The binder covered the N-terminal stretch of its target, an unannotated protein from a freshwater metagenome, together with a neighbouring helix and loop. All structures and binding effects described here were computed, not measured in a laboratory.

Target sequence (possibly one domain of the protein): MLLASDGQHEITSSEAESPNAPLGELGKYIYEPDNSLIRSRLMSDFAEPFGLQTISPDIAYLSSDEKISSPWVRGFEVIDNLVFDRKQLKAYVKKNNIGILEIKKRGSDISPEELRRELSPKGEGAATLVVTRVGDAHRVLVTQPIS

Starting 82-residue minibinder: MTLEYNSKTNTFRAEDDGVIDYLDFSEVSPILPEEIAALVDAGKISEAIIDITEEDGKKTIIVIFVDKKTGKTRLIWYDYTL

Predicted structure:
Amino acid sequence: MLLASDGQHEITSSEAESPNAPLGELGKYIYEPDNSLIRSRLMSDFAEPFGLQTISPDIAYLSSDEKISSPWVRGFEVIDNLVFDRKQLKAYVKKNNIGILEIKKRGSDISPEELRRELSPKGEGAATLVVTRVGDAHRVLVTQPIS
Amino acid sequence: MTLEYNSKTNTFRAEDDGVIDYLDFSEVSPILPEEIAALVDAGKISEAIIDITEEDGKKTIIVIFVDKKTGKTRLIWYDYTL
Repeated sequence: MLLASDGQHEITSSEAESPNAPLGELGKYIYEPDNSLIRSRLMSDFAEPFGLQTISPDIAYLSSDEKISSPWVRGFEVIDNLVFDRKQLKAYVKKNNIGILEIKKRGSDISPEELRRELSPKGEGAATLVVTRVGDAHRVLVTQPIS
Repeated sequence: MTLEYNSKTNTFRAEDDGVIDYLDFSEVSPILPEEIAALVDAGKISEAIIDITEEDGKKTIIVIFVDKKTGKTRLIWYDYTL
């Protein structure tokens, strides 16, 4: 048995009607939940005290205008919100000198590895692209990690 | 490594890098948080999923379990420095 932890975080289910956070608008920040939070079906219980909302039905990304820190989520600041268009994305990556490029997806059937190759990132800048849906719209959110 | 517990069989299904083993409580209890081991031993968990990761001298244990009496789900994240 492990006797003492260095740190501990807990969420317990309530009488919530839905496991999902309420639907809302994309804010200044987007949060990627840990898979354990999704599997537990405690997303609503986590989101409520922080005022977080989902940005599309059945997509796990959470958002708000408030900067939060929690082990249950990885946070990103939204820099730009682009239409999903491969030609426009490639031009964006070139114009902004992006070379260190991470691509995340949820609610999209693209291949991040294939898209990264198409975008040919060759620069000093860094960005994380989040390919997802905002409402029903297929979008690419240009983000950077919350430091 | 992932452990899946169900009180009906009182066994743990362990999966690590595609290898699956079935273990009993005495085999698993040494690697569990004290609180979780006590709840299992007392018959208070109906089912659980336990993820154990270890990197750079740190161990993270994430437990999703269902309390047998209340039916409520609990999600607990434990950090250990080894």

The binder's sixth strand paired with the target's Asp6 to Ser13 through backbone hydrogen bonds. Its two helices and the loop between them met the target's N-terminus, while its fourth and fifth strands faced the target helix bearing Ser36, Arg39 and Ser40. Each variant was made from the incumbent, the best design so far, and every changed residue belonged to the binder.

Ile31→Val shortened a first-helix residue that grazed target Leu2. In silico, affinity was on par with the incumbent's. Valine grazed Leu2 too, so the missing methyl group apparently mattered little.

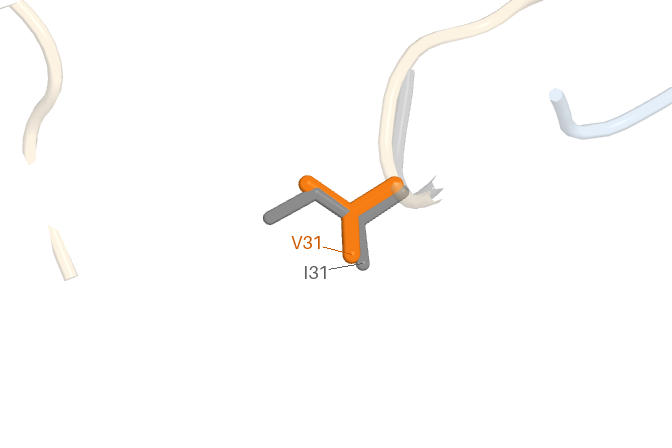
Ile31→Val, with no target residue near enough to draw; close-ups show old side chains in gray, new ones in orange and target residues in blue. Dashes in these pictures mark polar contacts in a single prediction; the text goes by what most predictions agree on, which may be fewer bonds.

Leu32→Val + Asp51→Trp + Thr73→Tyr + Arg74→Leu altered a loop residue backbone-bonded to target Leu2, a threonine bonded to target Ser13, and the partners in salt bridges with target Arg39 and Glu10. Predicted affinity sank far below the incumbent's. No reliable complex emerged. Losing both charge pairs was a plausible cause, though the changes could not be separated.

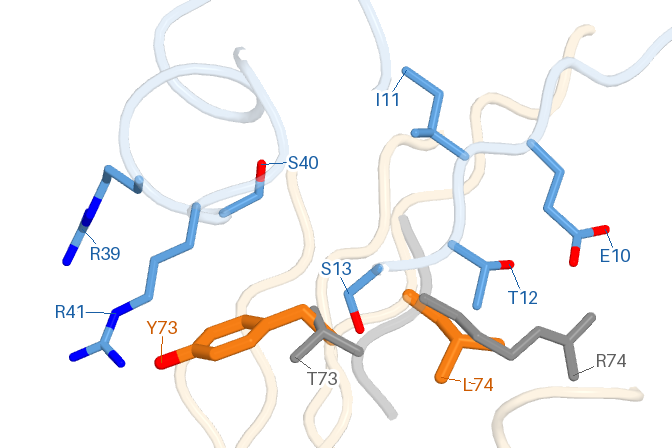
Thr73→Tyr and Arg74→Leu near target Glu10 to Ser13 and Arg39 to Arg41.

Pro30→Gly + Ile64→Asn + Tyr80→Phe + Thr81→Ser involved residues touching the target's Met1, helix, Leu2–Ser5 loop and Asp6, respectively. Introduced together, they conserved the predicted affinity. Gly30 lost the backbone bond to Met1, and Asn64 only brushed target Ser40, but binder Ile62 reached target Trp72. Phe80 stayed against the loop, and Ser81, still bearing a hydroxyl, kept the bonds to Asp6. Gains and losses may have cancelled.

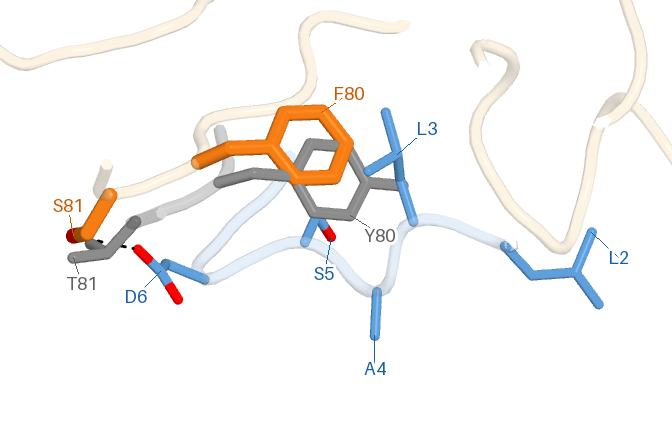
Tyr80→Phe and Thr81→Ser beside target Leu2 to Asp6.

Ala37→Lys + Leu75→Ser + Tyr78→Ser + Tyr80→Thr replaced an alanine against target Met1, a leucine nestled among target Ile11, Leu37 and Trp72, and tyrosines flanking target Ser5. In silico, affinity declined steeply. The binder could not be placed with confidence, perhaps because shrinking three large side chains stripped too much surface from the pairing strand.

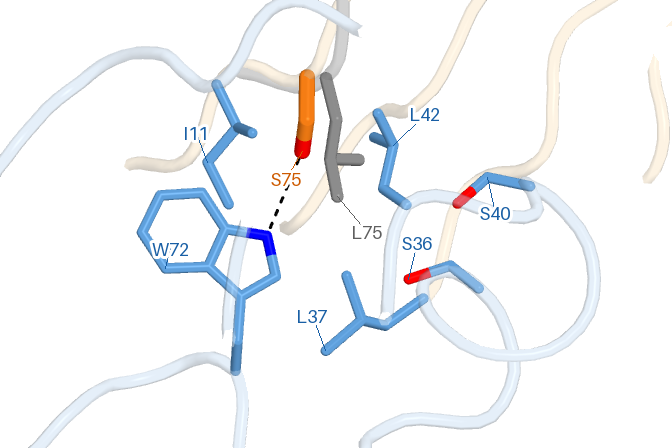
Leu75→Ser among target Ile11, Ser36, Leu37, Ser40, Leu42 and Trp72.

Pro30→Asp + Leu32→Ser + Trp77→Met + Thr81→Ser affected residues bonded to target Met1, Leu2 and Asp6, and a tryptophan lying against target His9, Asp34 and Trp72. Affinity was predicted to fall below the incumbent's. Met77 traded Asp34 for target Pro71, and Ser81 held Asp6. Binder positions 30, 32 and 34, however, all lost their backbone bonds to the target's N-terminus, which may explain the decline.

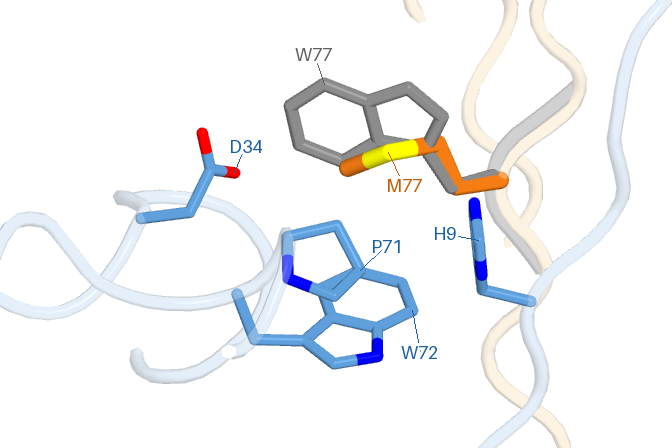
Trp77→Met beside target His9, Asp34, Pro71 and Trp72.

Lys72→Arg exchanged a sixth-strand residue resting on target Thr12. The binder's computed affinity was conserved. Arginine kept that contact and added a hydrogen bond to the backbone of target Ser13, so either long, basic side chain seemed adequate.

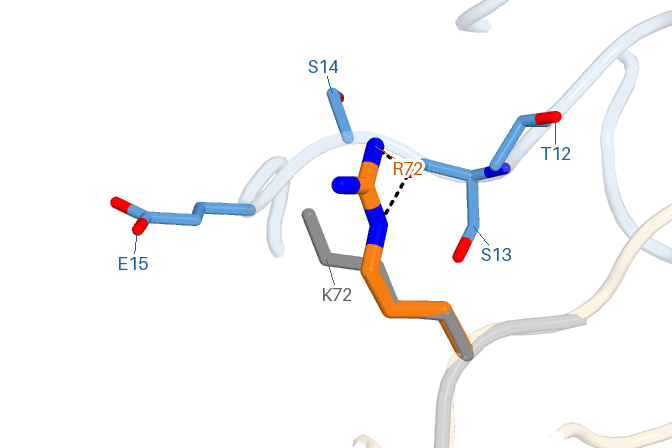
Lys72→Arg near target Thr12 to Glu15.

Leu32→Thr + Ala37→Tyr + Arg74→Ser + Ile76→Leu changed residues contacting target Leu2, Met1, Glu10 and Gln8, respectively. In silico, affinity dropped far below the incumbent's. No dependable binding geometry was found. Serine could not replace arginine's salt bridge, and tyrosine may have crowded Met1, but neither effect was isolated.

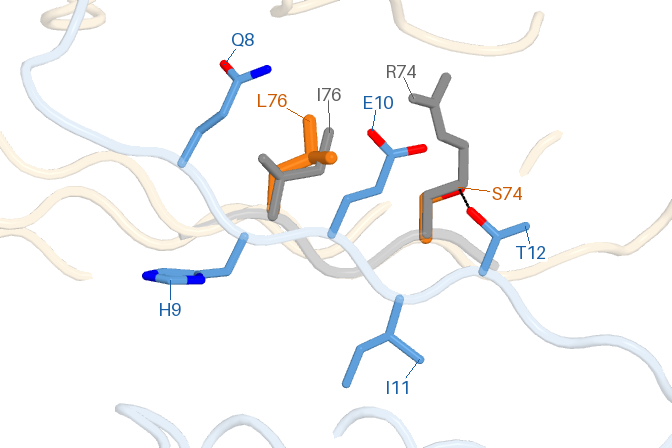
Ile76→Leu and Arg74→Ser opposite target Gln8 to Thr12.

Ala37→Ser + Thr73→Val + Leu75→Asn + Asp79→Ile altered the alanine against target Met1 and strand residues paired with target Ser13, Ile11 and Asp6–Gly7. Predicted affinity stayed level. Ser37 still touched Met1, and the strand pairing survived, as main-chain bonds can when side chains change. Asn75 gave up target Leu37 and Trp72 but hydrogen-bonded to target Ser40 and the backbone of Ser36, probably offsetting the lost hydrophobic contact.

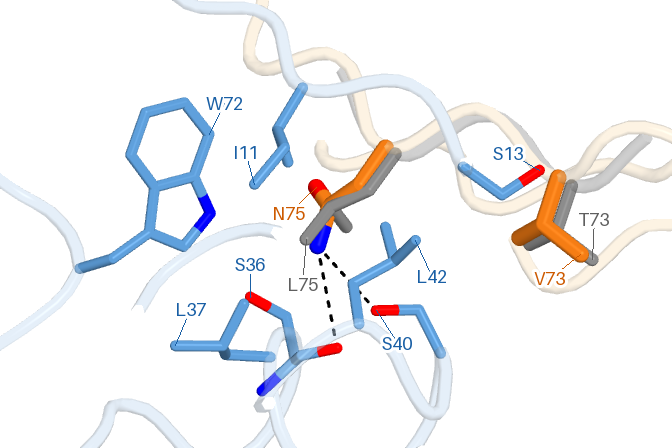
Leu75→Asn and Thr73→Val near target Ile11, Ser13, Ser36, Leu37, Ser40 and Trp72.

Ile61→Val + Arg74→Ser + Asp79→Asn + Tyr80→Gln replaced a fifth-strand residue grazing target Leu2, the partner of target Glu10, and residues along the target's Leu2–Gly7 stretch. Together they compromised the predicted affinity. Ser74 hydrogen-bonded to target Thr12, but the salt bridge was gone. Asn79 lost the backbone bond to target Asp6, Gln80 left the tyrosine's packing site, and binder Pro30 and Leu32 released the N-terminus. The cost was probably shared among these losses.

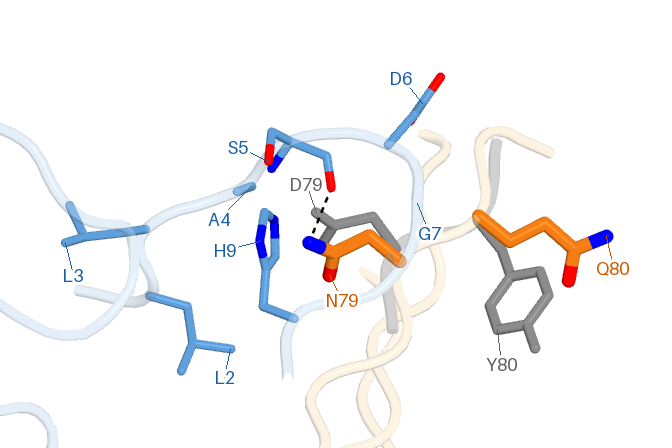
Asp79→Asn and Tyr80→Gln beside target Leu2 to Gly7 and His9.

Leu32→Asn + Glu35→Arg + Arg74→Lys + Leu75→Met changed the loop residue bonded to target Leu2, a helix residue skimming target Gln8, and the strand residues opposite target Glu10 and Ile11. In silico, affinity declined sharply. The model yielded no trustworthy complex, and hence no contacts to explain why. Retaining positive charge at 74 and hydrophobicity at 75 was not enough in this combination.

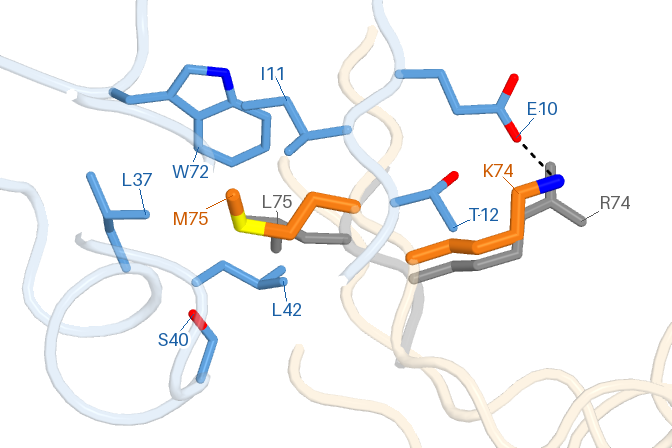
Leu75→Met and Arg74→Lys near target Glu10 to Thr12, Leu37, Ser40 and Trp72.

Glu34→Gln neutralized a second-helix residue that lay against target Met1 and Leu3 and was backbone-bonded to Leu2. Affinity was predicted to stay level. Glutamine lost only the Leu3 contact, suggesting that the charge was dispensable.

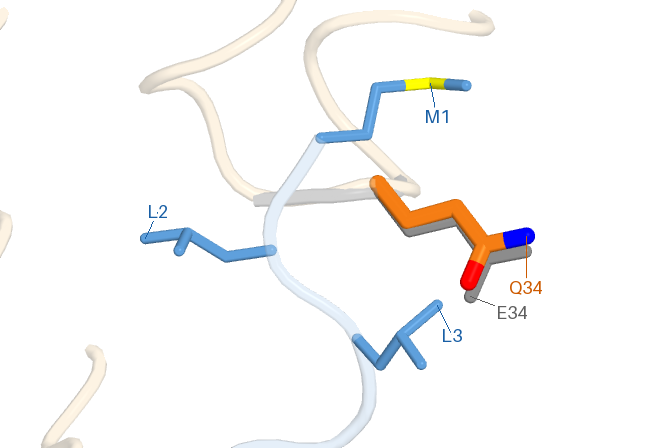
Glu34→Gln beside target Met1, Leu2 and Leu3.

Asp51→Glu lengthened the fourth-strand partner of target Arg39. This change conserved the computed affinity. The salt bridge persisted, presumably because the flexible arginine could meet a carboxylate at either length.

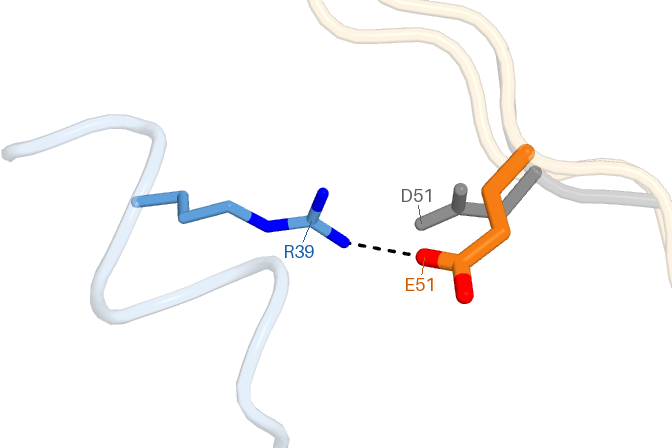
Asp51→Glu opposite target Arg39.

Ile76→Gln replaced a strand residue lying across target Gln8 and Glu10. In silico, affinity declined relative to the incumbent's. Glutamine hydrogen-bonded to Glu10 but lost contact with Gln8, which instead bonded to binder Glu35. Exposed hydrogen bonds compete with water, and these probably failed to repay the loss of isoleucine's packing and its preference for strands.

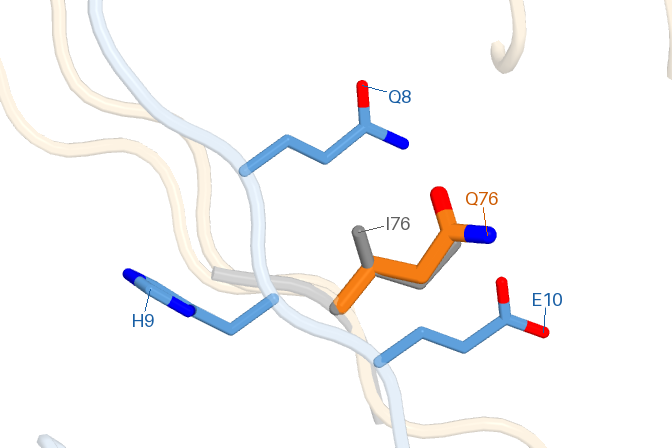
Ile76→Gln opposite target Gln8, His9 and Glu10.

Pro33→Val + Glu34→Met + Lys72→Arg + Leu75→Met changed two residues by target Leu2 and those contacting target Thr12 and Ile11. Predicted affinity sank far below the incumbent's. No convincing bound structure remained. Arg72 had been harmless alone, while Met75 had now featured in two severe declines, making it a suspect, though an unproven one.

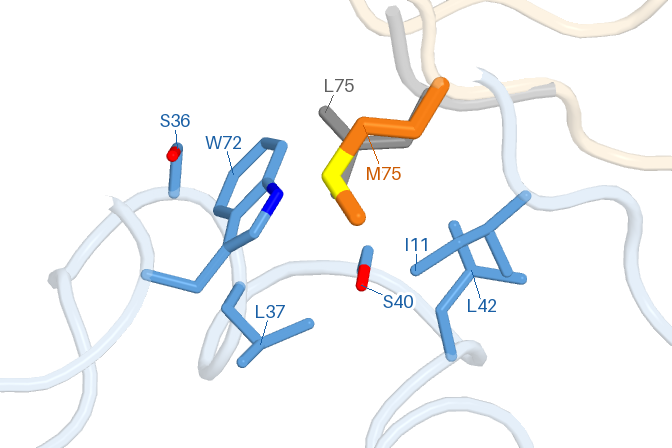
Leu75→Met among target Ile11, Ser36, Leu37, Ser40, Leu42 and Trp72.

Ala14→Leu + Leu32→Phe + Lys44→Leu + Trp77→Arg altered two residues without lasting target contacts (14 and 44), the loop residue bonded to target Leu2, and the tryptophan by target His9, Asp34 and Trp72. Together they improved the predicted affinity, and this variant became the incumbent. Arg77 kept the backbone pairing with His9, lay against target Pro71 and Trp72, and hydrogen-bonded to the Pro71 backbone. Binder Ile49 also reached target Arg39. Arginine's long stem and polar tip seemed suited to this site, but the other three residues, though making no consistent target contact, might have helped through the binder's fold.

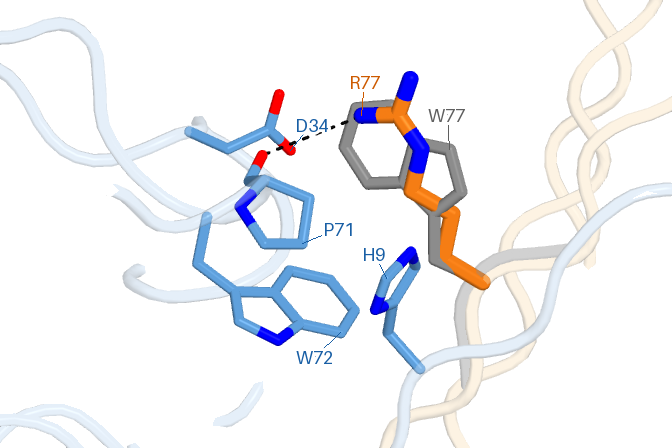
Trp77→Arg beside target His9, Asp34, Pro71 and Trp72.

Ile64→Asn, this time alone, replaced the fifth-strand residue against target Ser36, Arg39 and Ser40. In silico, affinity improved over the new incumbent's, and the change was carried forward. Asparagine touched only Ser40, while binder Ile62 gained contact with target Trp72, as in the earlier combination containing Asn64. Removing isoleucine may have let the strand settle differently against the target.

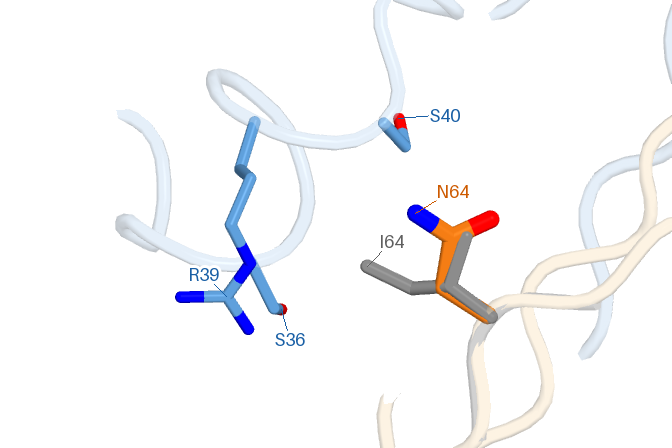
Ile64→Asn facing target Ser36, Arg39 and Ser40.

Asn64→Leu put a hydrophobic side chain at the position touching target Ser40. Affinity was predicted to stay level, so asparagine remained. Leucine also touched Ser40, although binder Leu75 no longer did. The preceding gain therefore probably owed less to polarity than to shape, since asparagine and leucine both lack isoleucine's branch next to the backbone.

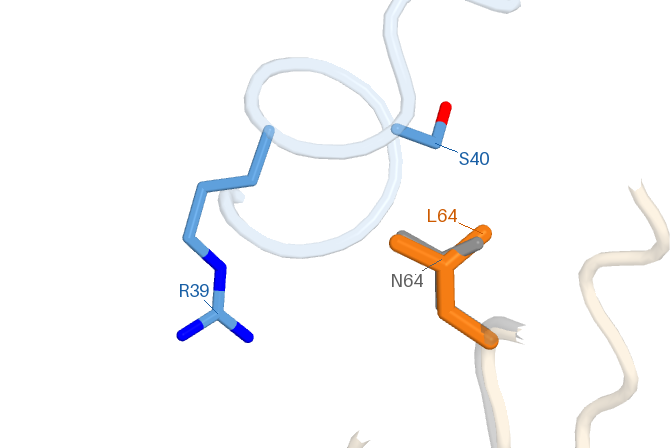
Asn64→Leu beside target Arg39 and Ser40.

The best design overall carried Ala14→Leu + Leu32→Phe + Lys44→Leu + Ile64→Asn + Trp77→Arg. Its predicted affinity was far better than the starting design's, and its interface was modelled with confidence. In this model, Phe32 did form the backbone bond to target Leu2.

Final sequence: MTLEYNSKTNTFRLEDDGVIDYLDFSEVSPIFPEEIAALVDAGLISEAIIDITEEDGKKTIIVNFVDKKTGKTRLIRYDYTL

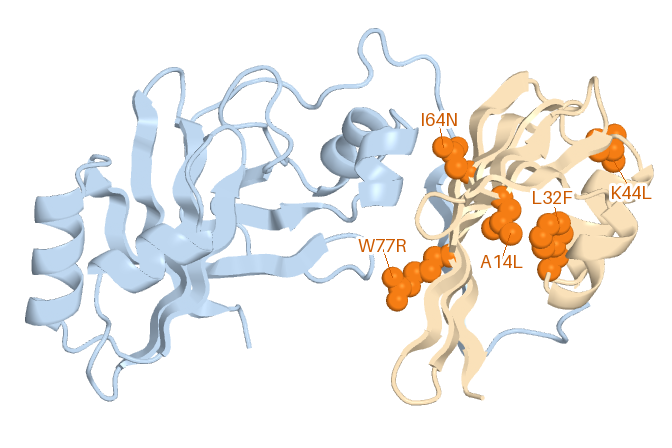
The final complex, with the target in pale blue, the binder in pale orange and side chains that differ from the start as orange spheres.

For this target, the predictions favored a binder strand, positions 73 to 81, paired with target Asp6 to Ser13, and backbone bonds from binder positions 30 to 34 to the target's N-terminus. Along the strand they favored arginine at 74 opposite target Glu10, isoleucine over glutamine at 76, and arginine at 77 beside target Pro71 and Trp72, although Arg77 was never tested alone. Position 75 accepted leucine or a hydrogen-bonding asparagine, and the strand's end suited aromatics at 78 and 80 and a small hydroxyl at 81. Facing the target helix, either acid served at 51, and asparagine or leucine was preferred to isoleucine at 64.

Beyond Gln76, the changes to avoid were inferred only from combinations. Predicted affinity fell in every variant that replaced Arg74, put a large residue at 37, placed methionine or serine at 75, removed the ring at 80, or gave position 32 a small or polar side chain.